# A nanobody against a LytTR family protein from Nibrella

The target was a LytTR family DNA-binding domain-containing protein from Nibrella, possibly represented here by a single domain.

Target sequence: MKIDATIIQIDHLTKILIAHIVMIEGDGNYSHLVTNTNHRHTSSTTLQKFALALPSFIRCHKHTIINPAYIVQINHPKKGLPGSLTLTLSTGALVEVSRRRAGETIQAVADTILYGQFLSDYPLVLLR

Starting nanobody (VHH), numbered sequentially along the chain: QVQLVESGGGLVQAGGSLRLSCAVSGRTDDINMMGWFRQAPGKEREFVAGIILELDFTYVADSAKGRFTISRDNAKNSVYLQMDSLKPEDTALYYCAALESNNILYLLSPELYEYWGQGTQVTVSS

Predicted structure:
């Protein structure tokens, strides 16, 4: 795996723009990069190595890191009902946030919005 | 309908403390988030601190971080802003606000809050 400010190369044939990566899902020793065109690219690099290489991505679940530029909603369960925090992505995908990671996920998104890296409801604007 | 009434404002010397209270009444079961906002003369209303009630998660703006604490008391249907180490630049009209949406991205945005109190004046003299 090779990475610079804009591109990640996951094998000798595959280069992906970081801005086009929506999320990365872990599956044992493999990782699956999902792009904004819904293409899925498999890498032998572990999710932990991707998390270290992409520090702006948020690890919301033990099996998932998310590009915060694609988050359009963070929904908590309705008052008095059980459930987990969920993310709605601009692609329409729904992603569960583990209870262990809920606080840090909210903090990371709130810090991003508050300090001007994302306007409140338009994370895709910052990818341009 | 939800009603919010702030209290606890006043005049205080720099370095002092105040505790603002926001009493919440009416249909409170639908409220998911609450915030404190402030507006100084000639400036736009700005976020100070917020709380997501079901998660008991609090967030404080950088200008107030380490000095202000938001908390709540479910038994009294009240939300508090403890303000310590006050500075003259904290002088403003402070508003309590409430929001029914469960979209946490709305926490920081005054435009998205549905219910507002009348405000309570905080004046910090040098």

All structures and binding effects described here were computed, and none should be taken as an experimental finding.

## CDR3 and the target strand

The first candidate carried two CDR3 mutations, I104V and L108F, and their predicted effect on binding was favorable. The starting nanobody could not be placed reliably on the target, whereas this one adopted a defined position. Its Val104 formed a backbone-to-backbone hydrogen bond with Ile74, in a strand of the target, and rested against the target's Ile74, His76 and Ile106. Its Phe108 lay on Ala110 and Leu114 of a target helix.

Valine keeps the strand-friendly branching of isoleucine with less bulk, and phenylalanine offers a broad face to a nonpolar helix surface. Either could have helped, but their contributions were not separated. The candidate became the incumbent, the best design so far and the parent of the next.

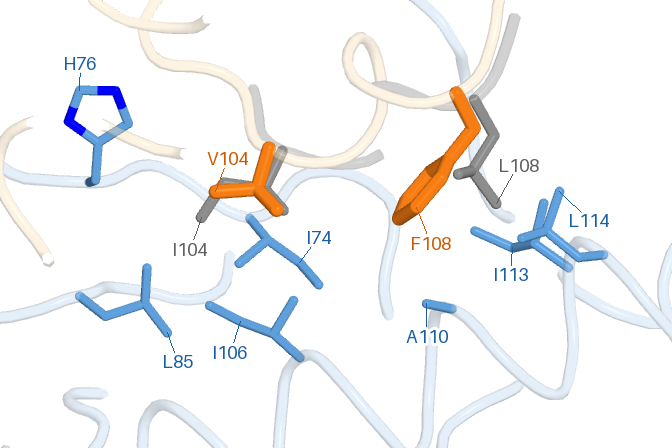
The I104V and L108F sites, with old side chains in gray, new ones in orange and target residues, including Ile74, His76, Ala110 and Leu114, in blue. Each close-up shows one of several predicted models, with close polar atoms joined by dashes; the discussion ignores those that don't recur across predictions.

Relative to the incumbent, L105D in CDR3 was predicted to strongly disfavor complex formation. The binder's Leu105 had rested on Gln73 and Ile74 of the target strand, and with aspartate there no dependable binding mode emerged. A short, charged side chain would lose the nonpolar contact and be costly to strip of water, which probably accounted for the decline. Leucine was kept.

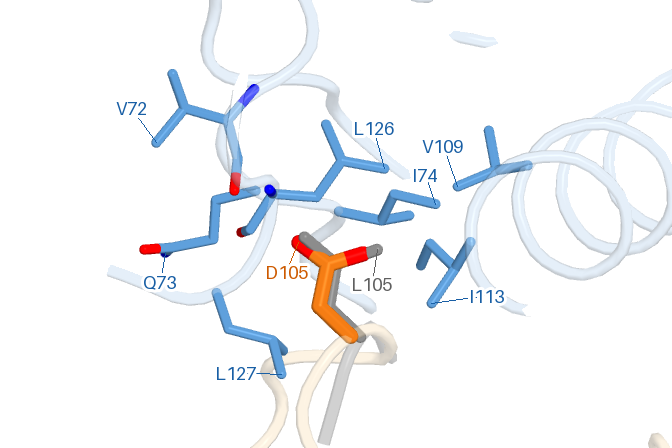
The L105D site, with target residues including Val72, Gln73, Ile74, Val109 and Ile113.

Once S101N was introduced into CDR3, the modelled nanobody became neither a noticeably tighter nor a weaker binder. Its Ser101 had only grazed the target's His76, and asparagine did the same. Exchanging small polar residues at so marginal a contact apparently mattered little, and the incumbent retained serine.

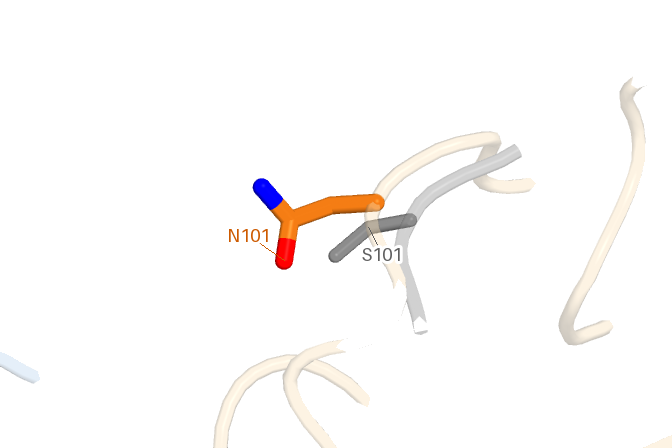
The S101N site, with no target residue near enough to be drawn.

The computed verdict on L105R was severely detrimental. In place of a leucine lying against the target's Gln73 and Ile74, the binder had an arginine and could no longer be positioned with confidence. Since a negative charge had also failed here, the likely problem was the replacement of a compact hydrophobic group by a charge of either sign. The mutation was discarded.

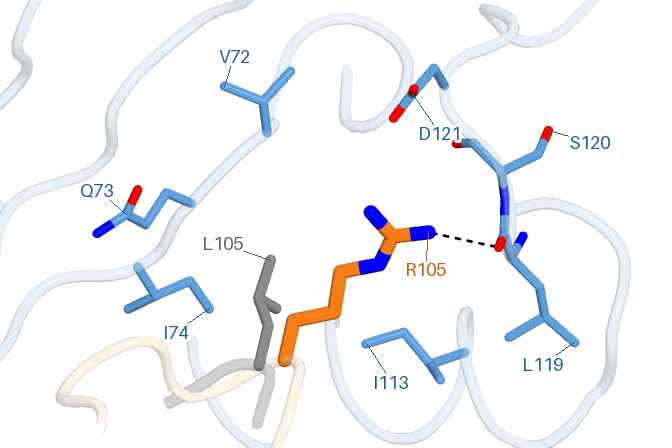
The L105R site, with target residues including Val72, Gln73, Ile74 and Ile113.

## The target loop at His76 and Lys79

With L55A in CDR2 and N102R in CDR3, the binder was predicted to underperform the incumbent. Both original residues had leaned on the target's His76, and the binder's Asn102 had also hydrogen-bonded to that residue's backbone through both its main chain and its side chain. The double mutant had no well-defined placement.

Alanine lacks the reach of leucine, while arginine cannot easily reproduce the short-range geometry of an asparagine amide. Either change might have loosened the hold on the histidine, and neither was carried forward.

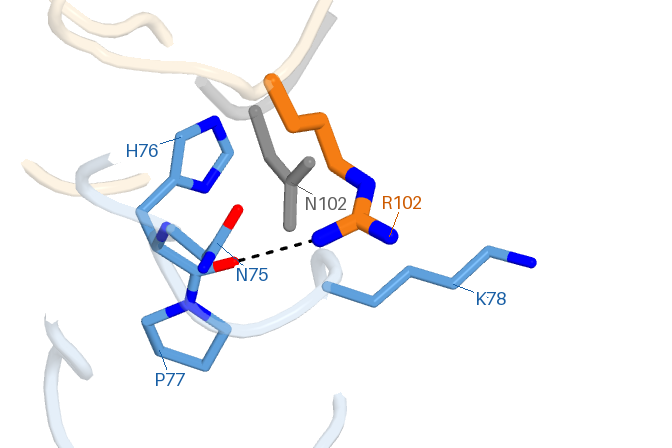
The N102R site, with target residues Asn75, His76, Pro77 and Lys78.

For the candidate combining S101K and N102I, the expected strength of binding shrank sharply. The binder's Ser101 had made only a glancing contact with the target's His76, whereas Asn102 had been hydrogen-bonded to it. After the mutations, no reliable complex was found.

Isoleucine has no side-chain group for hydrogen bonding, which made position 102 a plausible cause. Lysine could also have contributed, since tolerance of asparagine at 101 said little about a long, charged residue. The incumbent stood.

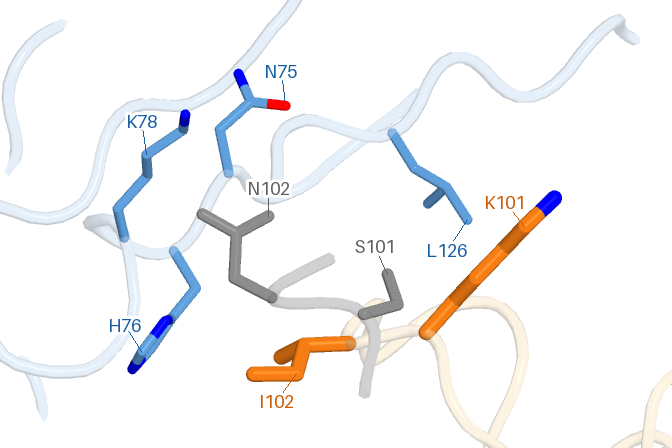
The S101K and N102I sites, with target residues Asn75, His76, Lys78 and Leu126.

The predicted effect of D29N in CDR1 together with L55P in CDR2 was unfavorable. The binder's Asp29 had brushed the target's Lys79 and its Leu55 had sat against the target's His76, but the mutant's position was uncertain. Asparagine removed a negative charge near the lysine, and proline may have distorted CDR2 while giving up the leucine contact. The pair was rejected. Both candidates lacking Leu55 had lost ground, although each carried a second mutation that could have been responsible.

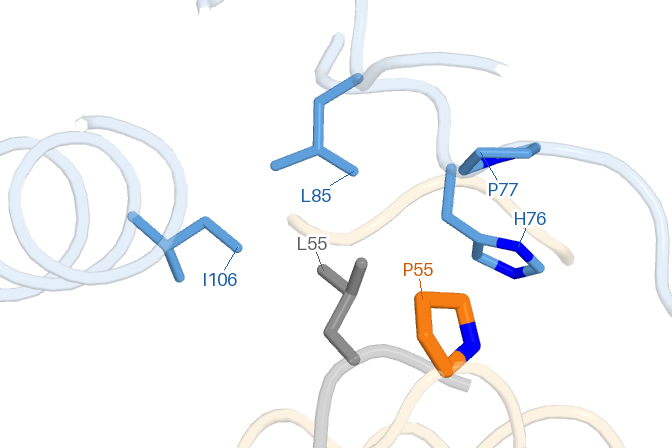
The L55P site, with target residues His76, Pro77, Leu85 and Ile106.

## The base of CDR3 and the CDR2 face

Relative to the incumbent, E114D seemed in the model to favor complex formation. Neither glutamate nor aspartate at this binder position, near the end of CDR3, made a lasting contact with the target. Elsewhere, the binder's Phe47 came to rest against the target's Leu114. Shortening the side chain while keeping its charge may have altered how the loop sat, but the local contacts did not explain the gain. This candidate became the incumbent.

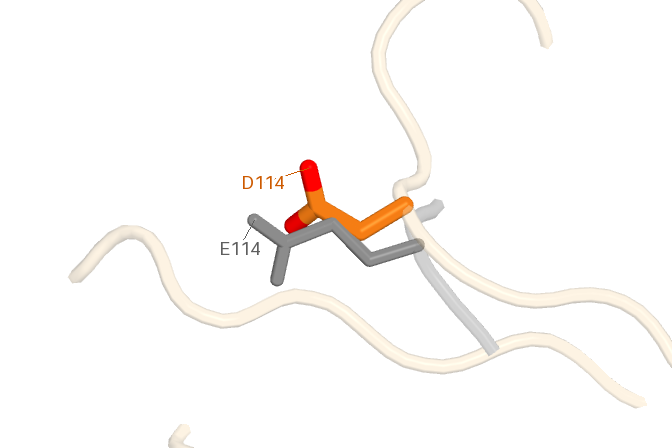
The E114D site, with no target residue close enough to be shown.

Once E54D and Y59G were introduced into CDR2, the nanobody became a far weaker binder by prediction. Its Glu54 had lain against the target's Lys79. Its Tyr59 had covered Gln107, Ala110 and Leu114 of the target helix and hydrogen-bonded to Asp111 there. The mutant yielded no trustworthy binding mode.

Glycine removed both the ring and the hydroxyl and made the backbone more flexible, while aspartate shortened the reach toward the lysine. Losing tyrosine was the larger chemical change, but its share of the damage was not isolated. Both mutations were dropped.

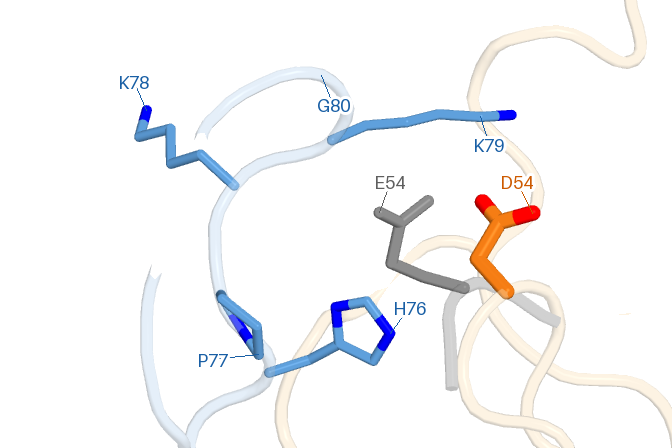
The E54D site, with the target loop from His76 to Gly80, including Lys79.

## Between the target strand and helix

L105R was tried again, now on the incumbent carrying E114D, and the computed verdict was severely detrimental. In this background the binder's Leu105 had touched the target's Val72 as well as Gln73 and Ile74, and arginine again left the complex unresolved. The improvement elsewhere in CDR3 evidently could not compensate for a charge at this largely nonpolar contact, so leucine stayed.

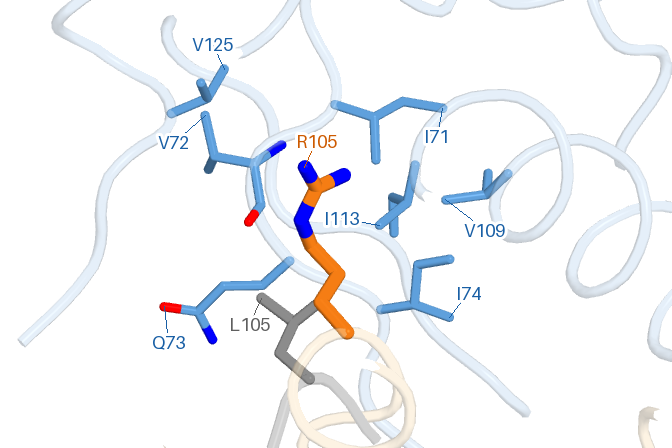
The L105R site, with target residues including Ile71, Val72, Gln73, Ile74 and Val109.

With V104H in place, the binder was predicted to fall far short of the incumbent. Its Val104 had been hydrogen-bonded through the main chain to the target's Ile74, with the side chain nestled among the target's Ile74, His76 and Ile106. The histidine variant could not be placed convincingly. A larger, more polar ring probably fitted this space poorly and may have pushed the two backbones apart. Valine was retained.

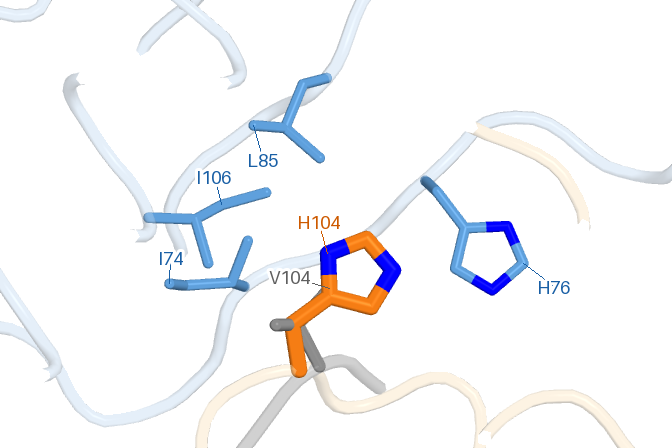
The V104H site, with target residues Ile74, His76, Leu85 and Ile106.

For the candidate with Y59V in CDR2 and N103S in CDR3, the predicted strength of binding shrank. A defined complex survived, so the losses could be traced. The binder's Val59 only skimmed the target's Ile106, Ala110 and Leu114, where tyrosine had lain along the helix and hydrogen-bonded to Asp111. The binder's Asn103 had rested on the target's Gln73 and bonded to the backbone of Ile74, whereas serine made only faint contact with Gln73, Ile74 and Asn75.

Elsewhere, the binder's Asp62 lost its packing and backbone hydrogen bond with the target's Tyr115, and its Val104 lost contact with the target's His76. A new hydrogen bond joined the backbone of the binder's Phe108 to the target's Gln117. Both smaller side chains appeared too short to maintain the original interactions, and neither was adopted.

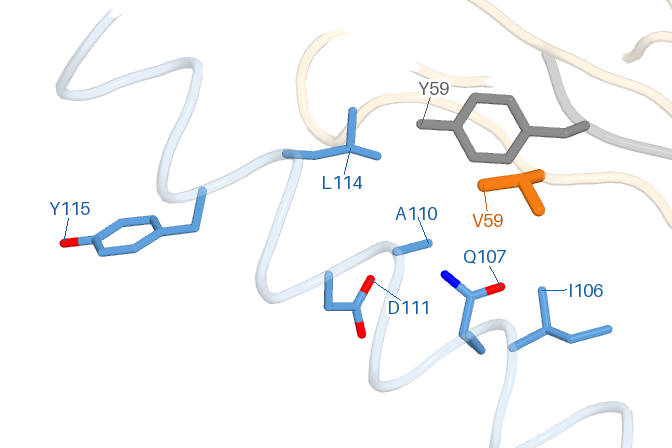
The Y59V site, with target residues Ile106, Gln107, Ala110, Asp111, Leu114 and Tyr115.

## Across the three CDRs

The modelled effect of I31Y, in CDR1, on binding was favorable. The binder's Ile31 had scarcely reached the target's Lys79, but Tyr31 hydrogen-bonded to it through the main chain. The same lysine gained a hydrogen bond from the backbone of the binder's Thr28 and a salt bridge with the binder's Glu100. The binder's Leu105 also reached the target's Val109, while its Asn32 and Ile52 parted from the target's His76 and its Phe47 from the target's Leu114.

Because the new bond did not use the tyrosine side chain, the benefit was probably indirect, perhaps a shift of CDR1 that gathered polar partners around the lysine's positive charge. The candidate became the incumbent.

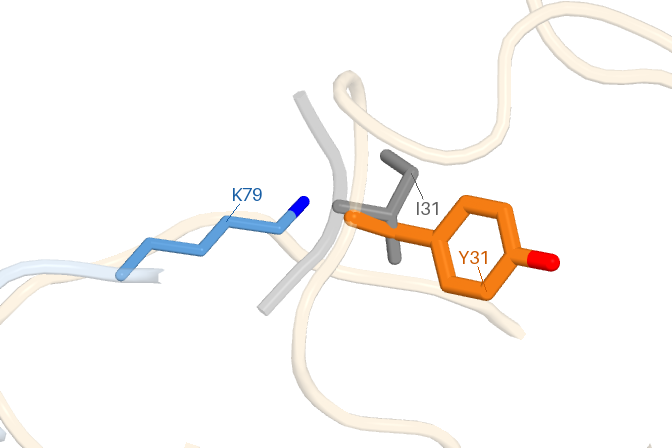
The I31Y site, with the target's Lys79.

Relative to that incumbent, Y59F with N102L was predicted to disfavor complex formation heavily. The binder's Tyr59 had still been lying on the helix and bonding to the target's Asp111, and its Asn102 had shared a main-chain hydrogen bond with the target's His76. The mutant had no credible placement.

Phenylalanine kept the ring but lacked the hydroxyl needed for the bond to aspartate. Leucine could in principle keep a main-chain bond, but might have disfavored a loop shape that asparagine allowed. The two explanations could not be told apart, and the pair was set aside.

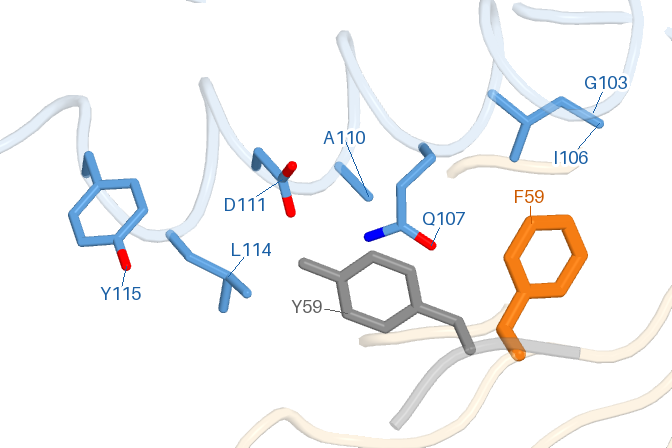
The Y59F site, with target residues including Gln107, Ala110, Asp111 and Leu114.

Once Y106D and S109R were introduced into CDR3, the nanobody became a tighter binder by prediction. Neither binder position held a persistent contact with the target before or after. The binder's Tyr59 added packing against the target's Asp111, and its Thr28 lost the backbone bond to the target's Lys79. These small changes did not explain the improvement, and neither mutation could be credited alone. Both were carried forward.

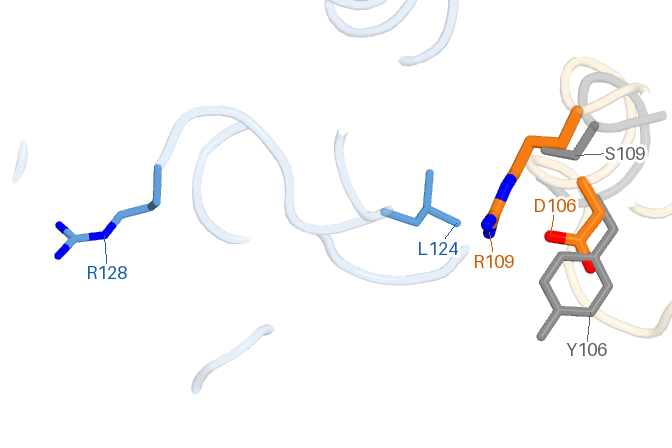
The Y106D and S109R sites, with target residues Leu124 and Arg128.

## The interface as a whole

That candidate was the best overall, combining I31Y, I104V, Y106D, L108F, S109R and E114D. It was predicted to bind far better than the starting nanobody, through a confidently modelled interface.

Final sequence: QVQLVESGGGLVQAGGSLRLSCAVSGRTDDYNMMGWFRQAPGKEREFVAGIILELDFTYVADSAKGRFTISRDNAKNSVYLQMDSLKPEDTALYYCAALESNNVLDLFRPELYDYWGQGTQVTVSS

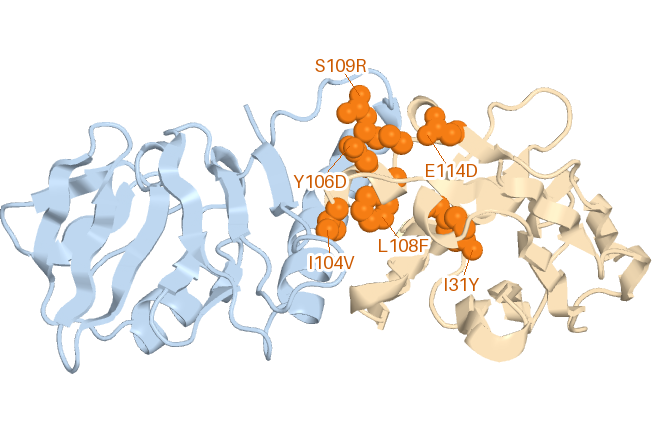
The whole final complex, with the target in pale blue, the binder in pale orange and the side chains that differ from the start as orange spheres.

The predictions favored a binder whose CDR3 ran along the target's strand and adjoining loop. The binder's Asn102, Asn103 and Val104 supplied hydrogen bonds to the backbone of the target's Ile74 and His76. The clearest side-chain preferences, each supported by single mutations, were a compact nonpolar residue at binder position 104 and a hydrophobic one at 105, where leucine finally touched the target's Ile74, Val109 and Ile113.

On the target helix, the favored design presented aromatic rings. Its Phe57 covered the target's Gly103, Ile106 and Gln107, and its Tyr59 and Phe108 shared the target's Ala110 and Leu114. The target's Asp111 received a hydrogen bond from the binder's Tyr59 and a salt bridge from framework Lys65. Binder positions 57 and 65 were never varied.

At the target loop, the binder's Leu55 offered a nonpolar surface to His76 and Pro77. The target's Lys79 was met by the binder's acidic Glu54 and Glu100 and by a CDR1 backbone hydrogen bond, which in the final model came from Asp29.

The predictions argued against a charge at binder position 105 and histidine at 104. On the less direct evidence of paired mutations, they also argued against replacing the binder's Leu55, Tyr59 or Asn102, or shortening its Glu54 or Asn103. They favored keeping this core intact and seeking further gains at peripheral positions of CDR1 and CDR3.